Student: How does a binder grip a protein surface made largely of strands, where aromatic side chains lie among charged and polar groups? The target is a NIPSNAP domain-containing protein from Candidatus Thorarchaeota.

Target sequence: MTIVMLYHTTVKPDAAEIMDEIRNGFKVLYKKYGINVLGHWKSVEQPNESYYMVQYTSEDDYQQKTQALHDDEQYLRFTSQLNEIRTDFKSTKLTPK

Starting minibinder: DRVGFEVKLFDSFEAAARYARELLRALGARFRVVRQDKDRLEFRVIFPDNSLYLALVVRVVDESGKRSFMFKLRFVRQLPQ

A model of the two together, with the target as the first chain:
């Protein structure tokens, strides 16, 4: 029942440092809502590409915490900032075994 | 089980590439290389149920500066027929 989300984000080439700043804001919010961060990586060849992996205890936990994030004014502000620099975004739901 | 092997990290490109090929063969997939350079390998993958995936090996670095190679298997779409 554990859910792992892998987020693959690409930003404008000159915005990699801004992405890192926004990501620190997201890290605080994930801690606030008890979302376990499993890891964060950047592509060596393209540092404007990042992978971010988070864990939820169940599908219901994922839905509830995602809704809570969407109602959070800080989350909405960071998302708006990210959208200004983001050129691509993909999410993958994983079931670890 | 394919779901349990969708993302994995390796210390070397060779290890990640070998894992990718061995996994895809074990799962009965038809696959071909669509991109390869010294730090990246990509396959177009079609499984027996005619589902289309992209398999990717890419060099990554974490916040501590540790480098590794990430194998990632991503569903693209179900092909007709």
């Amino acid at each position: 029942m554990t859910i792992v989300m892998l987020y693959h984000t690409t930003v404008k080439p000159d915005a990699a440092e801004i992405m890192d700043e926004i990501r620190n804001g997201f890290k605080v919010l994930y801690k606030k809502y008890g979302i376990n961060v499993l890891g964060h990586w950047k592509s060596v060849e393209q540092p404007n590409e990042s992978y971010y992996m988070v864990q939820y205890t169940s599908e219901d936990d994922y839905q509830q915490k995602t809704q809570a994030l969407h109602d959070d004014e800080q989350y909405l502000r960071f998302t708006s900032q990210l959208n200004e620099i983001r050129t691509d975004f993909k999410s993958t739901k994983l079931t670890p075994k | 089980d394919r779901v349990g092997f969708e993302v994995k990290l390796f210390d070397s490109f060779e290890a990640a590439a070998r894992y990718a090929r061995e996994l895809l063969r074990a799962l009965g997939a038809r696959f071909r290389v669509v991109r390869q350079d010294k730090d990246r390998l990509e396959f177009r993958v079609i499984f027996p149920d005619n589902s289309l995936y992209l398999a990717l090996v890419v060099r990554v670095v974490d916040e501590s500066g540790k480098r590794s190679f990430m194998f990632k298997l991503r569903f693209v779409r179900q092909l007709p027929q």

Tutor: It has to cover nonpolar surface while finding partners for the polar groups it takes away from water. Every structure and binding effect here is computed, not measured. At the start, binder strand 4 pairs with the backbone of target Lys42 and Val44, while binder Val60 and Met70 rest against target Trp41 and Tyr51.

Student: What does the first trial, p.Glu6Asp/p.Asp37Tyr/p.Val58Tyr/p.Met70Phe, do to the binder?

Tutor: It ranks lower, so the start remains the current lead. The variant has no reliable pose. Binder positions 58 and 70 both face target Tyr51, and two new rings may crowd it, but no single change can be blamed.

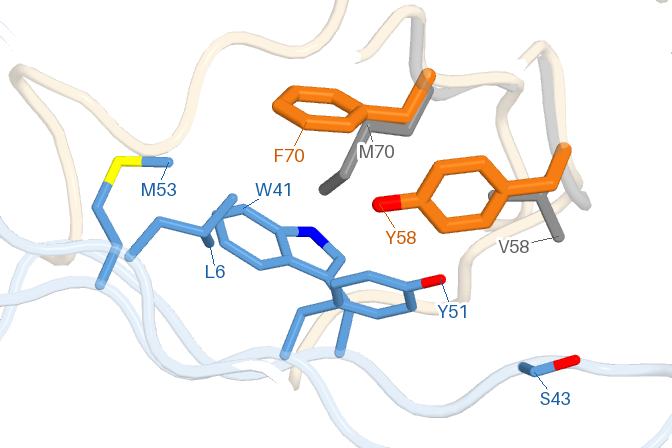
Changes p.Met70Phe/p.Val58Tyr, overlaid on the earlier pose near target Trp41 and Tyr51, with old side chains gray, new ones orange and target residues blue. The close-ups each come from a single predicted structure, whose polar contacts are dashed; the description keeps to bonds found in a majority of the models.

Student: And p.Met70Trp alone?

Tutor: That is predicted to be harmful. Flexible methionine on binder strand 5 fits against target Trp41 and Tyr51, whereas the tryptophan variant cannot be placed with confidence. A large, rigid ring probably lacks room.

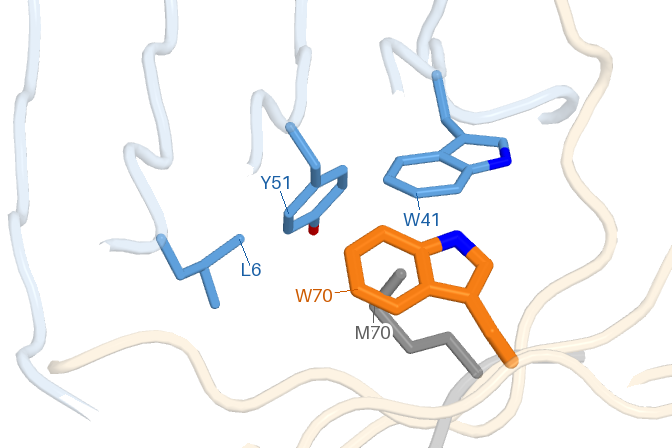
Change p.Met70Trp beside target Leu6, Trp41 and Tyr51.

Student: What about p.Phe5Asn?

Tutor: Predicted affinity increases greatly, making this the current lead. Phenylalanine in this binder loop has no lasting contact, but asparagine meets target Thr92 and hydrogen-bonds to the backbone of target Lys93. A small amide seems well suited to that exposed backbone. Elsewhere, binder Val7 and Leu56 gain packing, binder Arg40 forms a salt bridge with target Glu49, and binder Asp37 no longer sits close to target Glu45.

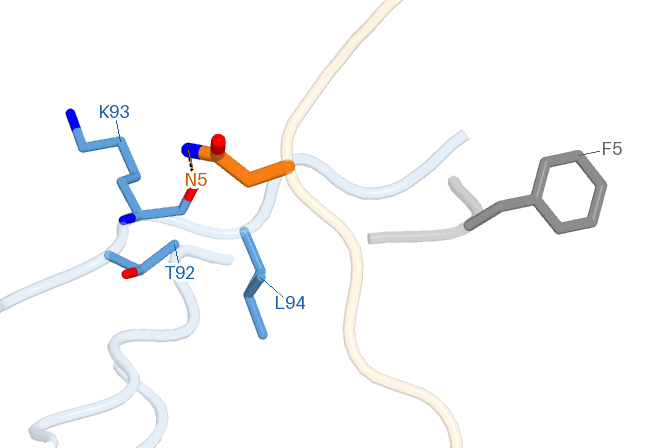
Change p.Phe5Asn near target Thr92, Lys93 and Leu94, with the old binder overlaid on the new pose.

Student: How does p.Asp39Tyr fare?

Tutor: It ranks far higher and joins Asn5 in the current lead. Aspartate in this binder loop holds a negative charge against target Glu45. Tyrosine keeps the contact without the charge, and binder Arg59 gains a salt bridge to the same glutamate. Trading repulsion for attraction is the likely benefit.

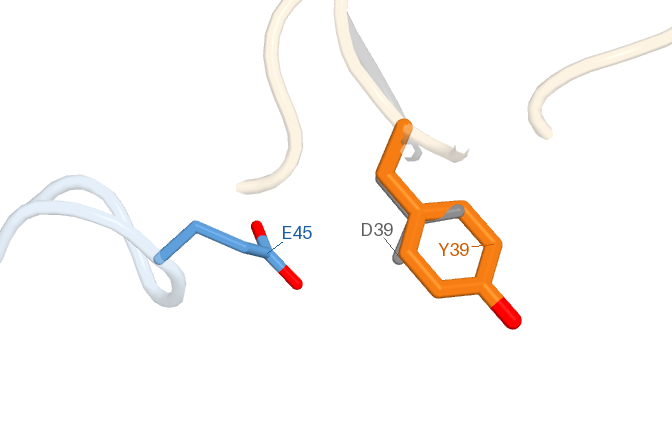
Change p.Asp39Tyr beside target Glu45.

Student: What happens with p.Val58Lys?

Tutor: Predicted affinity decreases sharply. Valine on binder strand 4 lies against target Tyr51, and with lysine no dependable pose emerges. Burying a long, charged side chain there is plausibly costly.

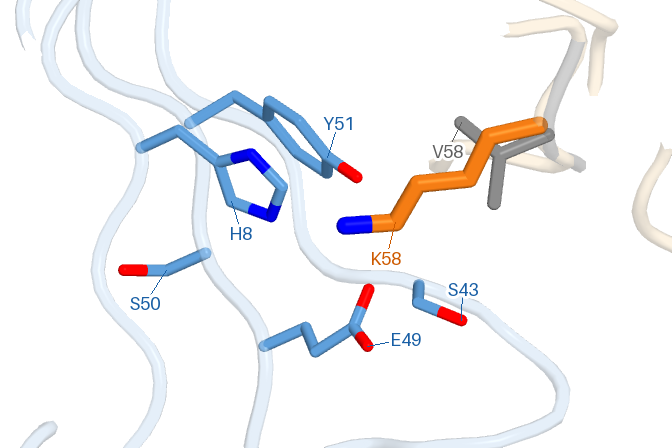
Change p.Val58Lys, overlaid on the earlier pose near target Ser43, Glu49 and Tyr51.

Student: And p.Asp37Leu?

Tutor: It is predicted to be harmless, but brings no gain and is not kept. In the current lead, this aspartate on binder strand 2 has no persistent contact, so there seems little repulsion left to relieve. Leucine only grazes target Gln46.

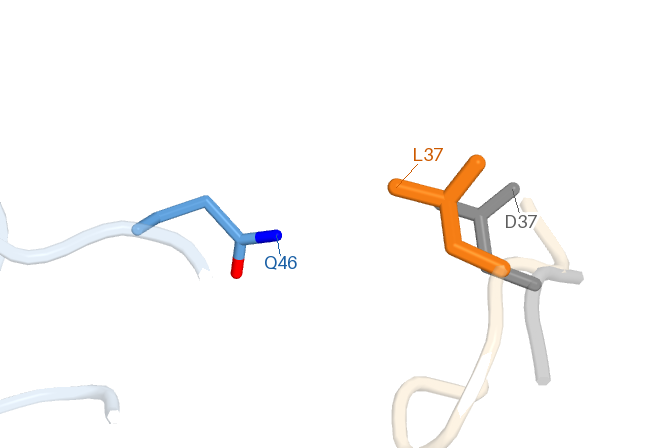
Change p.Asp37Leu near target Gln46.

Student: What does p.Lys72Ile do?

Tutor: The ranking is about level, and the current lead stays. Lysine on binder strand 5 touches target Leu6 and hydrogen-bonds to target His8. Isoleucine trades that bond for packing against target Tyr51, while binder Val7 and Leu56 each lose a contact. The gains and losses may cancel.

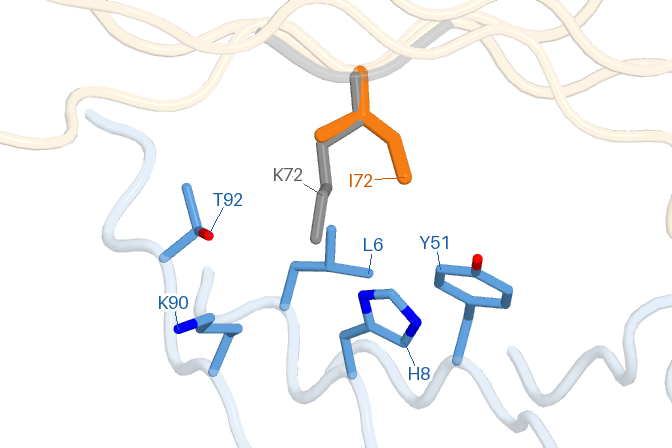
Change p.Lys72Ile among target Leu6, His8 and Tyr51.

Student: How about p.Arg59Ala?

Tutor: This change is expected to hurt. Alanine preserves the backbone hydrogen bond from binder strand 4 to target Val44, but loses the salt bridge to target Glu45, which again has binder Asp37 nearby. Leaving that glutamate without its partner probably explains the drop.

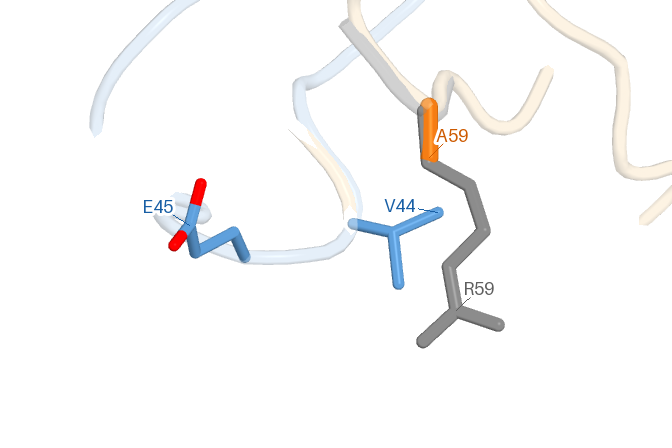
Change p.Arg59Ala beside target Val44 and Glu45.

Student: What comes of p.Tyr39Arg/p.Leu56Trp/p.Glu63Trp/p.Arg74Glu?

Tutor: It is far inferior by the score. Binder Trp63 finds new contacts around target Arg23 and Asn24, but gives up the loop's salt bridge to target Lys27. Binder Trp56 meets target His8 instead of Tyr51, which also loses binder Val58. Binder Arg39 still touches target Glu45, and binder Glu74 hydrogen-bonds to target Thr92. The losses may outweigh the additions, though the changes cannot be separated.

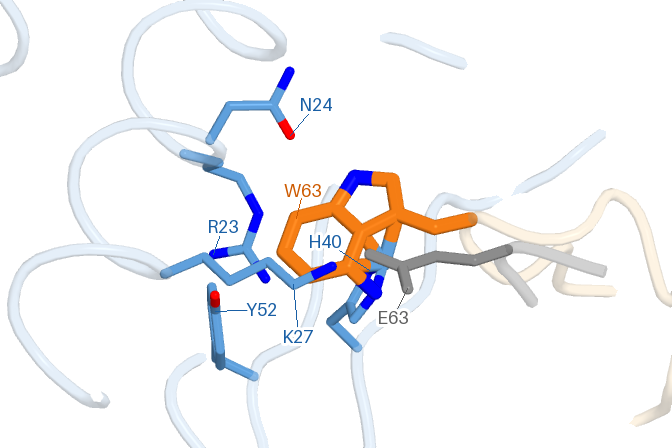
Change p.Glu63Trp among target Arg23, Asn24, Lys27 and His40.

Student: And p.Arg67Glu?

Tutor: Predicted affinity is essentially unchanged, so arginine stays. Either side chain on binder strand 5 leans on target Val44, suggesting that this contact cares little about charge.

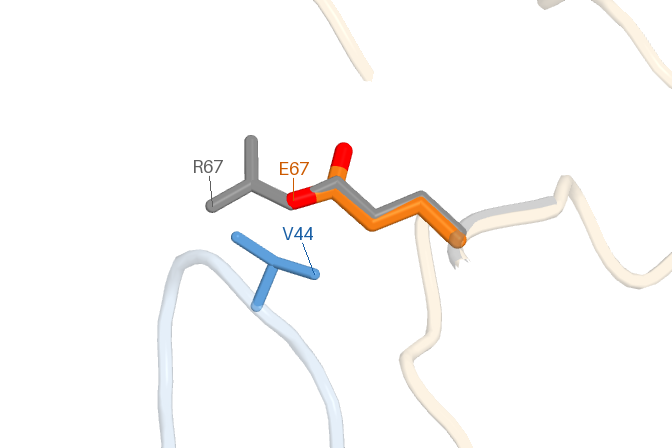
Change p.Arg67Glu beside target Val44.

Student: Where does p.Arg59His rank?

Tutor: About even with the current lead, which is retained. Histidine keeps the backbone bond to target Val44 and replaces the salt bridge to target Glu45 with a hydrogen bond. A polar partner for that glutamate may be enough.

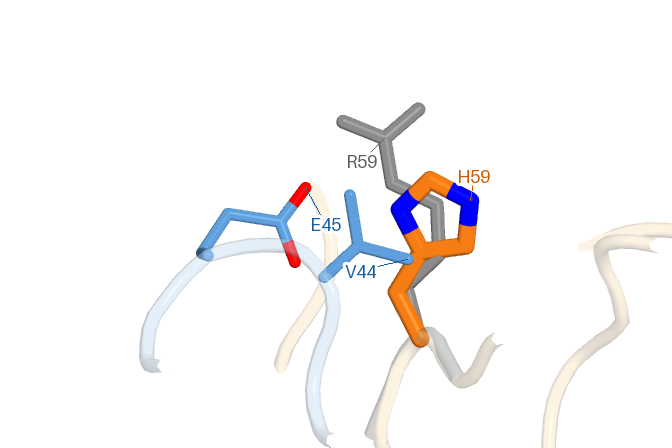
Change p.Arg59His next to target Val44 and Glu45.

Student: What about p.Asn5Ile/p.Leu9Lys/p.Val58Ile/p.Glu63Trp?

Tutor: It ranks far lower, with no trustworthy pose to explain why. Isoleucine cannot supply binder Asn5's side-chain hydrogen bond, lysine brings charge to where binder Leu9 covers target Trp41, and tryptophan cannot form a salt bridge with target Lys27. Any of these, or extra bulk at binder position 58, could contribute.

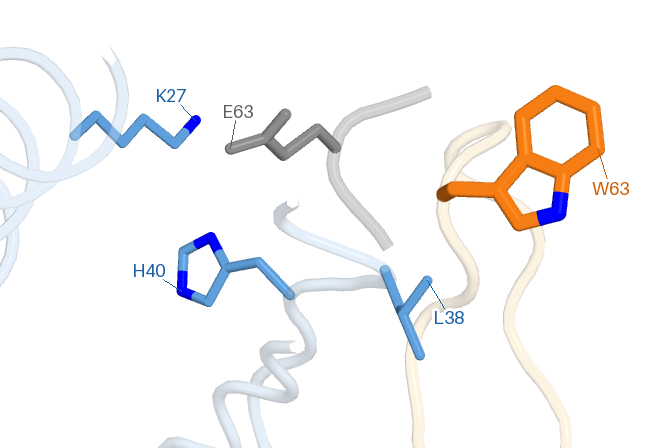
Change p.Glu63Trp, overlaid on the earlier pose near target Lys27, Leu38 and His40.

Student: And p.Asn5Leu/p.Leu9Phe/p.Arg35Lys/p.Arg59Thr?

Tutor: Together they are predicted to be very harmful. Binder Leu5 loses asparagine's hold on target Thr92 and Lys93, binder Thr59 does not reach target Glu45, and packing on target Tyr51 thins. Binder Phe9 still meets target Trp41, and binder Lys35 gains a salt bridge to target Glu45, apparently without making up the difference.

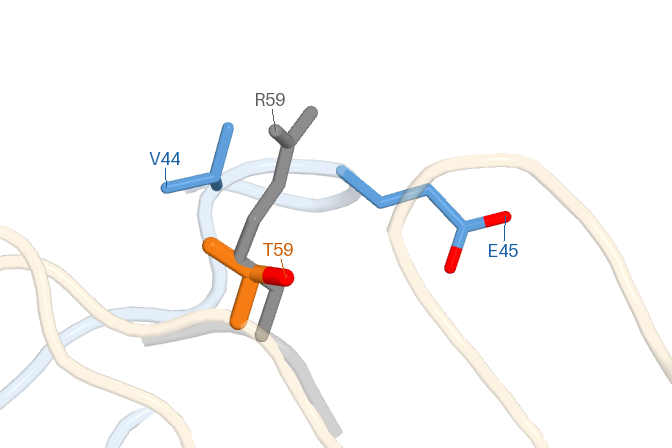
Change p.Arg59Thr beside target Val44 and Glu45.

Student: What does p.Arg59Ile do by itself?

Tutor: Predicted affinity decreases steeply. The backbone bond to target Val44 survives, but the side chain loses target Glu45. Binder Arg35 and Arg40 pair with that glutamate instead, Arg40 abandoning target Glu49, while binder Leu56 and Val58 come off target Tyr51. This wider rearrangement may be why isoleucine costs more than alanine.

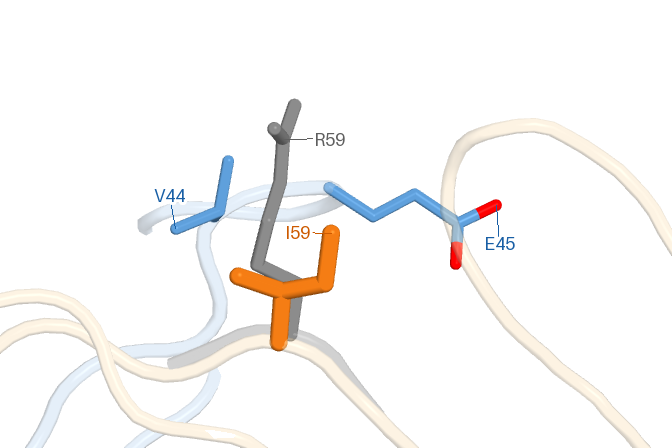
Change p.Arg59Ile near target Val44 and Glu45.

Student: How does p.Glu6Arg/p.Arg40Ala/p.Lys72Gln/p.Arg74Met compare?

Tutor: It ranks about the same and is not carried forward. Binder Ala40 loses the salt bridge to target Glu49, while binder Met74 removes a positive charge near target Lys90. Binder Gln72 hydrogen-bonds to target Tyr51 in place of His8, and binder position 6 still only brushes target Leu94. Binder Asn5 also gains hydrogen bonding with target Thr95, so opposing effects may balance.

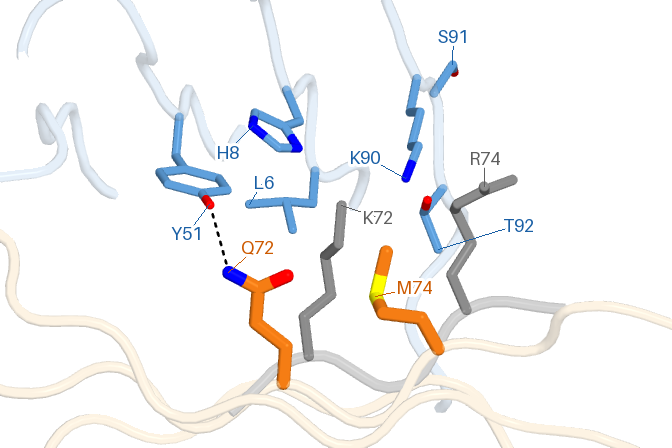
Changes p.Lys72Gln/p.Arg74Met among target His8, Tyr51, Lys90 and Thr92.

Student: And p.Glu6Tyr/p.Asp37Leu/p.Leu54Glu/p.Lys72Ile?

Tutor: This set is expected to help and becomes the current lead. Where glutamate only brushes target Leu94, Tyr6 on binder strand 1 rests on target Thr95, and neighbouring binder Asn5 pairs with that threonine's backbone. Binder Ile72 covers target Leu6 and Tyr51, while binder Leu37 and Glu54 scarcely reach target Gln46 and Lys90, respectively. The changes at 37 and 72 are each neutral alone, which points toward Tyr6, Glu54 or a combined effect.

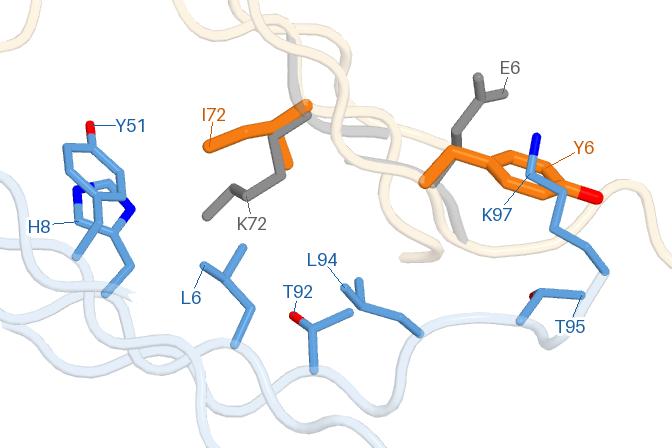
Changes p.Lys72Ile/p.Glu6Tyr among target Leu6, Tyr51, Leu94 and Thr95.

Student: Which design ranks highest overall?

Tutor: That one, far above the start and with a confidently predicted interface. It carries p.Phe5Asn/p.Glu6Tyr/p.Asp37Leu/p.Asp39Tyr/p.Leu54Glu/p.Lys72Ile.

Final sequence: DRVGNYVKLFDSFEAAARYARELLRALGARFRVVRQLKYRLEFRVIFPDNSLYEALVVRVVDESGKRSFMFILRFVRQLPQ

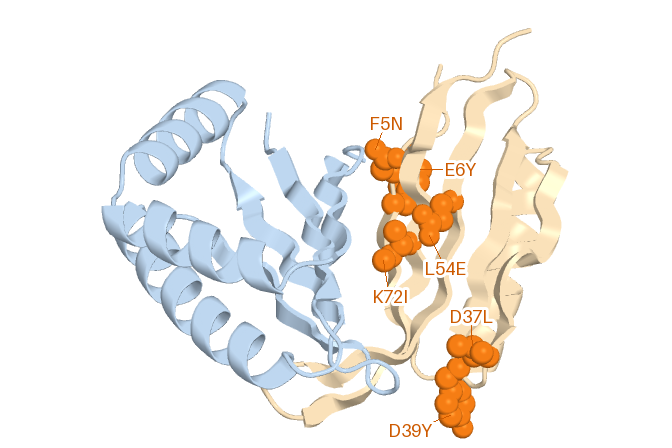
The whole final complex, with the target pale blue, the binder pale orange and side chains that differ from the start as orange spheres.

Student: So what does this target want from a binder?

Tutor: The predictions favor backbone pairing from binder positions 59 and 61 to target Val44 and Lys42, beside a nonpolar patch in which binder Leu9, Leu56, Val58, Val60 and Met70 cover target Trp41 and Tyr51. They argue against lysine at 58 and bulky rings at 70.

Around that patch, they favor asparagine at binder position 5 to bond with the target backbone. Near target Glu45, they prefer tyrosine to aspartate at binder position 39, and a hydrogen-bond donor that reaches the glutamate, arginine or histidine, to alanine or isoleucine at 59. Binder Tyr6 and the salt bridge from binder Glu63 to target Lys27 look worth keeping, though that evidence comes only from combined changes. Binder positions 37, 67 and 72 appear more tolerant.